The target is a DUF6795 domain-containing protein from Vibrio.

Target sequence: MLSASYPISGIADIISLSPNPNKVAPAVSGQLFENQQPVPGATVVRTIITNRTIVEIVKTDKNGYFKFTPFHYDFPIQTKSSDTIRSMINITAEYGKNSKAIWSSEHAGSHYLPFMPPAMKDLSCDMNESVNLYEFSSGYQQILPTRVTSVCQLSRE

Starting minibinder sequence: MTLEEIYEEHKDEIMEILAALNQGFPKIPMDEFEELLKNAGKSIEAFAILKSQLTLVRAQGGNKEAEKKAEEMLDYPYENAEFTEEDKALLQ

Every structure and every effect on binding described here comes from computation, not from experiment.

## Positions 32 and 52

If the starting binder acquires p.Glu32Ser and p.Ser52Lys, which way does binding move?

Sharply downward, by prediction, so neither swap stays. Binder Glu32 in helix 2 hydrogen-bonds to target Thr53, while Ser52 in helix 3 nestles against target Val45 and hydrogen-bonds to Thr92. The mutant cannot be placed reliably. Lysine may be too long for the serine's niche, but either swap could be responsible.

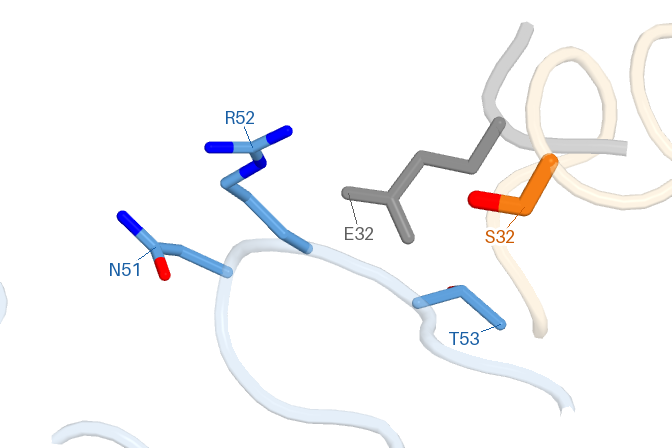
The p.Glu32Ser swap beside target Asn51, Arg52 and Thr53, with the old side chain gray, the new one orange and target residues blue. In every panel, a dashed line is a polar contact in that particular model; only those that persist from model to model count as bonds in the text.

## Positions 40 and 78

What is the likely effect of p.Ala40Glu with p.Tyr78Arg?

A predicted gain, making this mutant the current lead. Binder loop position 40 has no stable contact either way. In helix 4, Arg78 forms a salt bridge with target Glu94, where tyrosine had no steady partner, and binder Lys51 gains one too. Positive charge near that acid plausibly helps, though neither swap is tested alone.

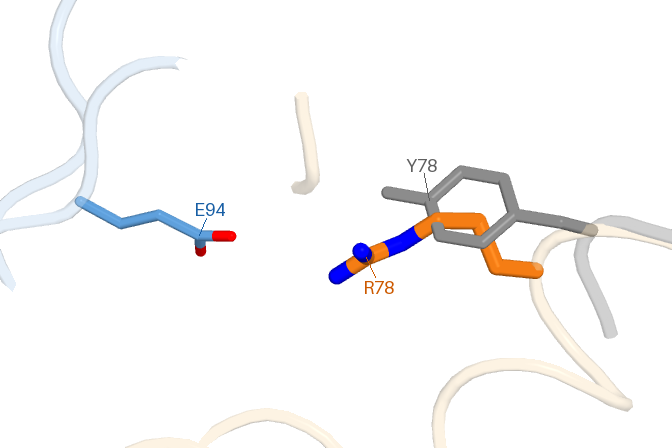
The p.Tyr78Arg swap with target Glu94.

## Positions 29 and 92

Would you keep or drop a mutant carrying p.Pro29Ile and p.Gln92Asn?

Drop it; modelled binding suffers. Binder loop position 29 rests against target Ile49 with either side chain, and terminal position 92 only grazes the target in both forms. However, the binder shifts, and its Glu32 loses hydrogen bonds to target Thr53, which may contribute.

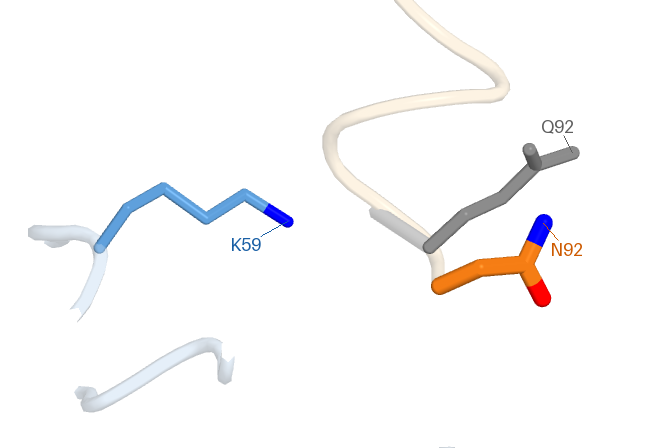
The p.Gln92Asn swap with target Lys59.

## Position 56

Suppose the current lead acquires p.Leu56Lys. Where does binding go?

Far downward, most likely. Leu56 in binder helix 3 lies against target Asn90, Thr92 and Ala101, and with lysine no dependable bound arrangement emerges. Leucine can be shielded from water cheaply, whereas lysine probably brings a charge that these neutral neighbours cannot offset.

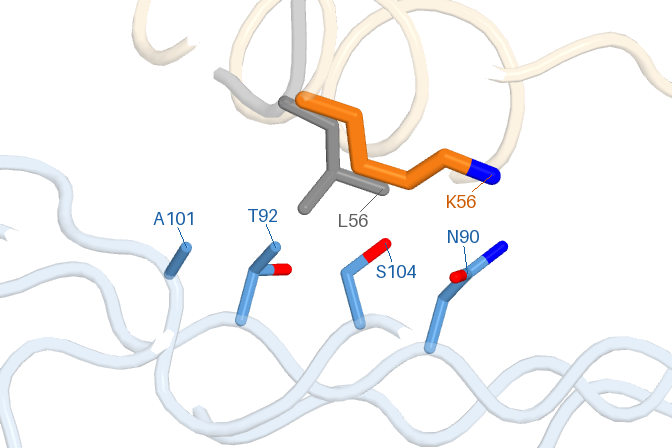
The p.Leu56Lys swap among target Asn90, Thr92, Ala101 and Ser104.

## Position 55

What should p.Thr55Phe do?

It brings a large predicted loss. Binder Thr55, also in helix 3, fits against target Thr92, Ser99 and Lys100 and hydrogen-bonds to Ser99. The mutant finds no convincing placement. Phenylalanine lacks the hydroxyl, and its ring is presumably too bulky here.

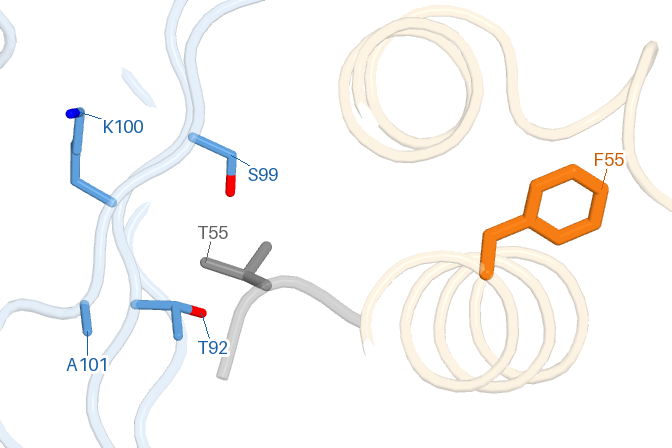
The p.Thr55Phe swap among target Thr92, Ser99, Lys100 and Ala101.

## Position 45

Is p.Glu45Lys a swap to keep or to drop?

Keep it; predicted binding improves greatly, and this becomes the current lead. Glu45 in binder helix 3 merely brushes target Val55, whereas Lys45 lies against target Ile57. The binder resettles, bringing its Phe25 and Leu36 onto target Thr53 and its Pro26 onto target Ile49, while its Glu32 leaves target Arg52. Lysine's longer hydrocarbon stem may suit this nonpolar strand surface, although the charge reversal could also matter.

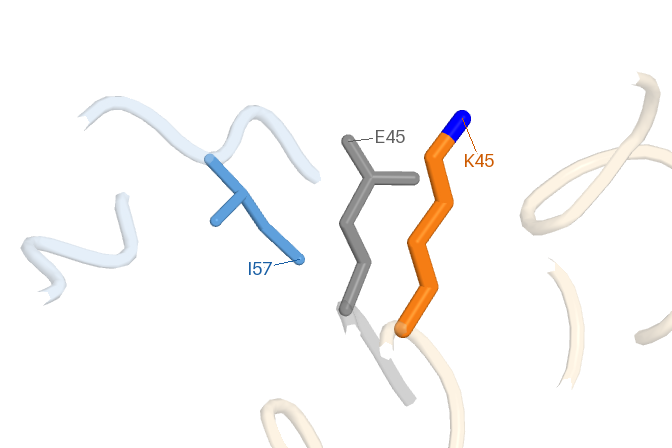
The p.Glu45Lys swap with target Ile57.

## Positions 58 and 60

With p.Arg58Met and p.Gln60Lys added, which direction does binding take?

Steeply downward, in the model. Both sit in binder helix 3, where position 58 has no lasting contact before or after. Binder Gln60 hydrogen-bonds to target Ser104, while Lys60 bonds to target Thr149 instead. The binder moves, and its Phe25 and Pro26 leave target Thr53 and Ile49. New contacts, including a salt bridge from binder Asp75 to target Lys97, apparently fail to compensate.

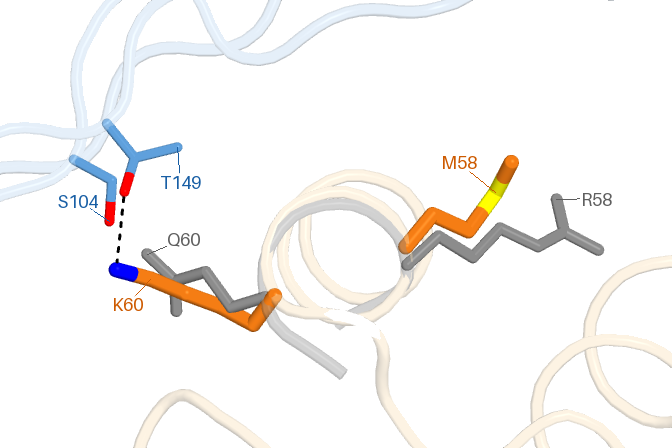
The p.Gln60Lys and p.Arg58Met swaps with target Ser104 and Thr149.

## Position 49

How is p.Ile49Val in the binder likely to affect binding?

Expect a large loss. Both side chains reach from helix 3 to target Val55, but valine is one carbon smaller. Binder Phe25 and Leu36 also lose target Thr53, and binder Pro26 loses target Ile49. Isoleucine's extra bulk may support the fit of the surrounding patch.

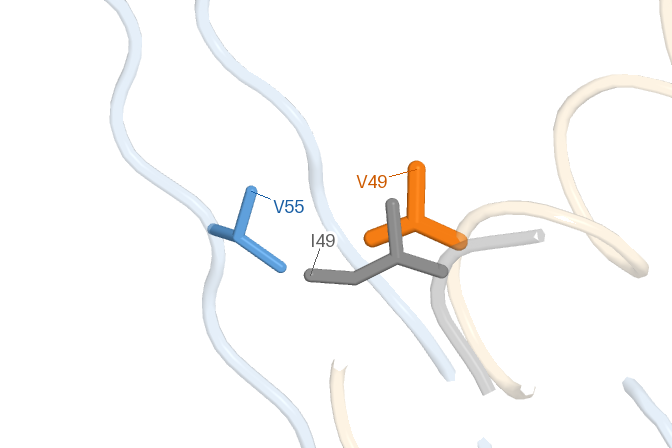
The p.Ile49Val swap with target Val55.

## Position 32

Would you retain p.Glu32Lys or discard it?

Discard it; computed binding falls heavily. Binder Glu32 has no persistent target contact in the current lead, yet the mutant has no trustworthy bound position. Repulsion from target Arg52 is conceivable, but lost contacts do not explain the result.

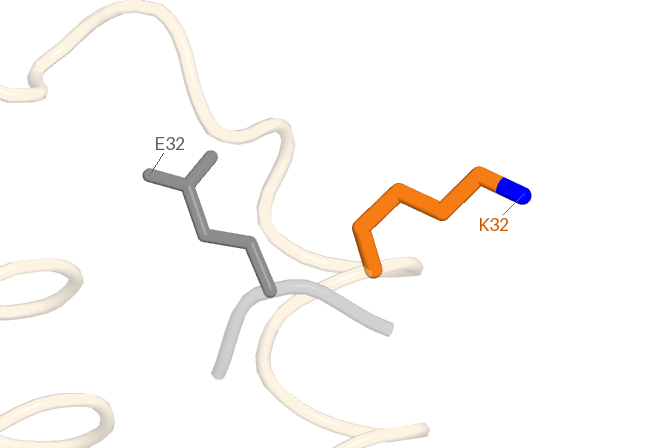
The p.Glu32Lys swap, with no target residue close enough to draw.

## Positions 29 and 60

If the current lead takes on p.Pro29Ala and p.Gln60Lys, which way does binding move?

A long way down, by prediction. Binder position 29 now lacks a steady contact with either side chain. Lys60 gives up glutamine's hydrogen bond to target Ser104, and the shifted binder loses packing against target Ile49 and Thr53. Both mutants containing Lys60 fare badly, which suggests that glutamine matters, but each carries a second swap.

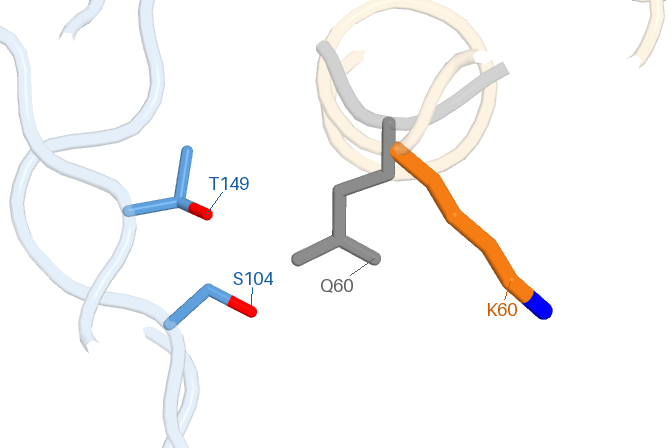
The p.Gln60Lys swap with target Ser104 and Thr149.

## Position 71

What is the probable effect of p.Glu71Lys?

A large loss in modelled binding. Glu71 in binder helix 4 has no regular target partner, and the mutant cannot be positioned with confidence. The contacts offer no explanation.

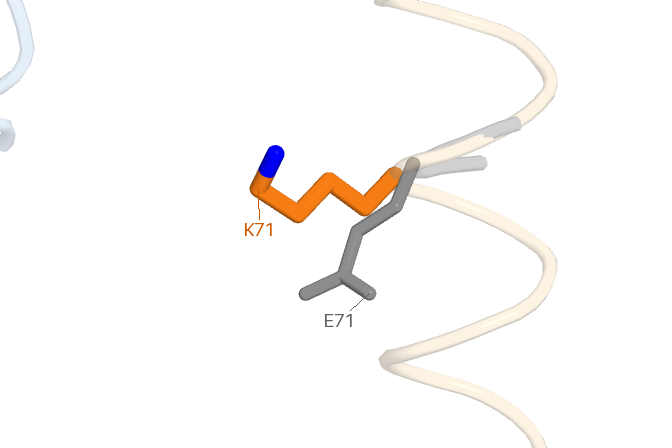
The p.Glu71Lys swap, with no target residue in drawing range.

## Positions 43 and 58

Should a mutant with p.Ser43Arg and p.Arg58Met stay or go?

It goes; predicted binding is far weaker. Neither original residue in binder helix 3 steadily engages the target, yet no reliable complex emerges. Met58 appears in both this and an earlier losing mutant, never alone, so the cause remains open.

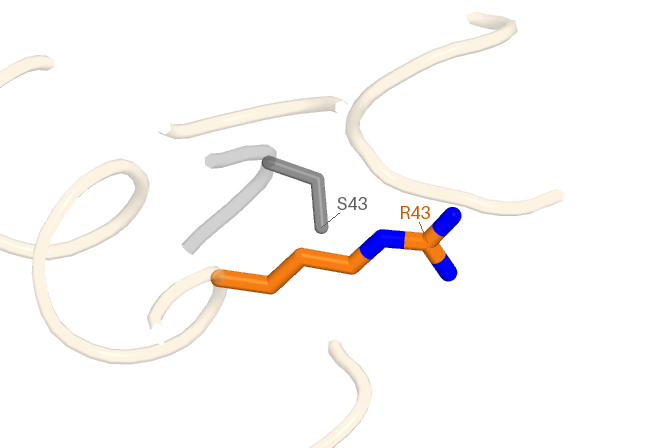
The p.Ser43Arg swap, with no target residue near enough to show.

## Position 39

Imagine adding p.Asn39Glu. Where does binding head?

Sharply downward, most likely. The swap adds negative charge to a binder loop, but neither side chain holds a target contact, so direct interactions do not account for the drop.

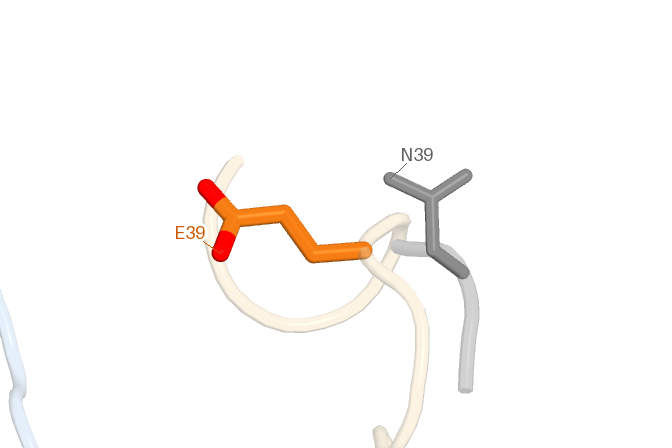
The p.Asn39Glu swap, with no target residue close enough to include.

## Position 23

What would you expect from p.Gln23Tyr?

A large predicted loss. Binder loop residue Gln23 skims target Met88 and Asn90, whereas tyrosine keeps no stable contact. The ring may fit this loop poorly, but such faint contacts explain little.

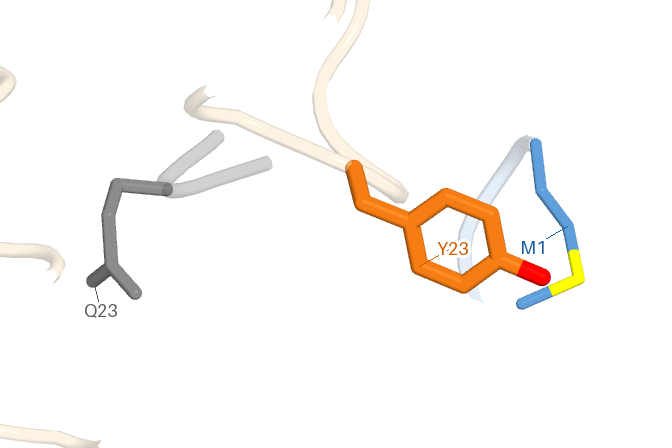
The p.Gln23Tyr swap with target Met1.

## Position 89

Would you keep p.Ala89His or drop it?

Drop it; computed binding suffers badly. Ala89 in binder helix 5 shares a backbone-to-backbone hydrogen bond with target Gly96, while the backbone of His89 bonds to target Lys59 instead. The binder shifts, and its Phe25, Pro26 and Leu36 lose their packing around target Ile49 and Thr53. A small side chain may be what lets the two backbones meet.

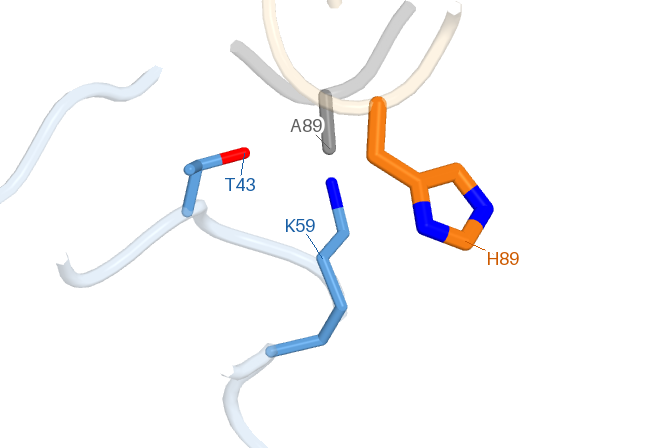
The p.Ala89His swap with target Thr43 and Lys59.

## What the predictions favor

The best design carries p.Ala40Glu, p.Glu45Lys and p.Tyr78Arg. It is predicted to bind far better than the start, with a confidently modelled interface.

Final sequence: MTLEEIYEEHKDEIMEILAALNQGFPKIPMDEFEELLKNEGKSIKAFAILKSQLTLVRAQGGNKEAEKKAEEMLDYPRENAEFTEEDKALLQ

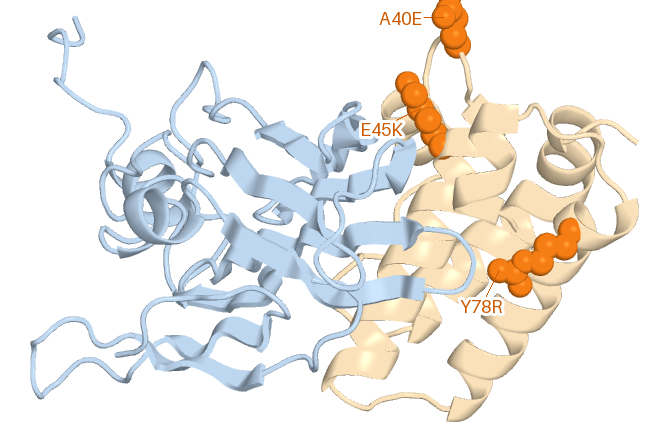
The final complex, with the target pale blue, the binder pale orange and side chains that differ from the start as orange spheres.

The predictions favor a binder whose helix 3 fits closely against the target's strands. Long Lys45 and branched Ile49 on the binder cover target Ile57 and Val55. Small hydroxyl-bearing residues at binder positions 52 and 55, with nonpolar leucine at 56, surround target Thr92. Binder Lys51 meets target Glu94 and Gly96, and binder Gln60 hydrogen-bonds to target Ser104. The evidence for Ser52 and Gln60 comes from paired swaps, and Lys51 is never varied.

Around this helix, the models favor nonpolar binder residues: Phe25, Pro26 and Leu36 over target Thr53 and Ile49, small Ala89 beside target Gly96, and Leu90 on target Thr43. Binder Glu40 and Arg78 are favored as a pair, though neither is among the final interface contacts.

The predictions argue against a positive charge at binder position 56, bulky rings at 55 or 89, and trimming Ile49. They also disfavor Tyr23, Lys32, Glu39 and Lys71, so a binder position with little target contact is not necessarily free to change.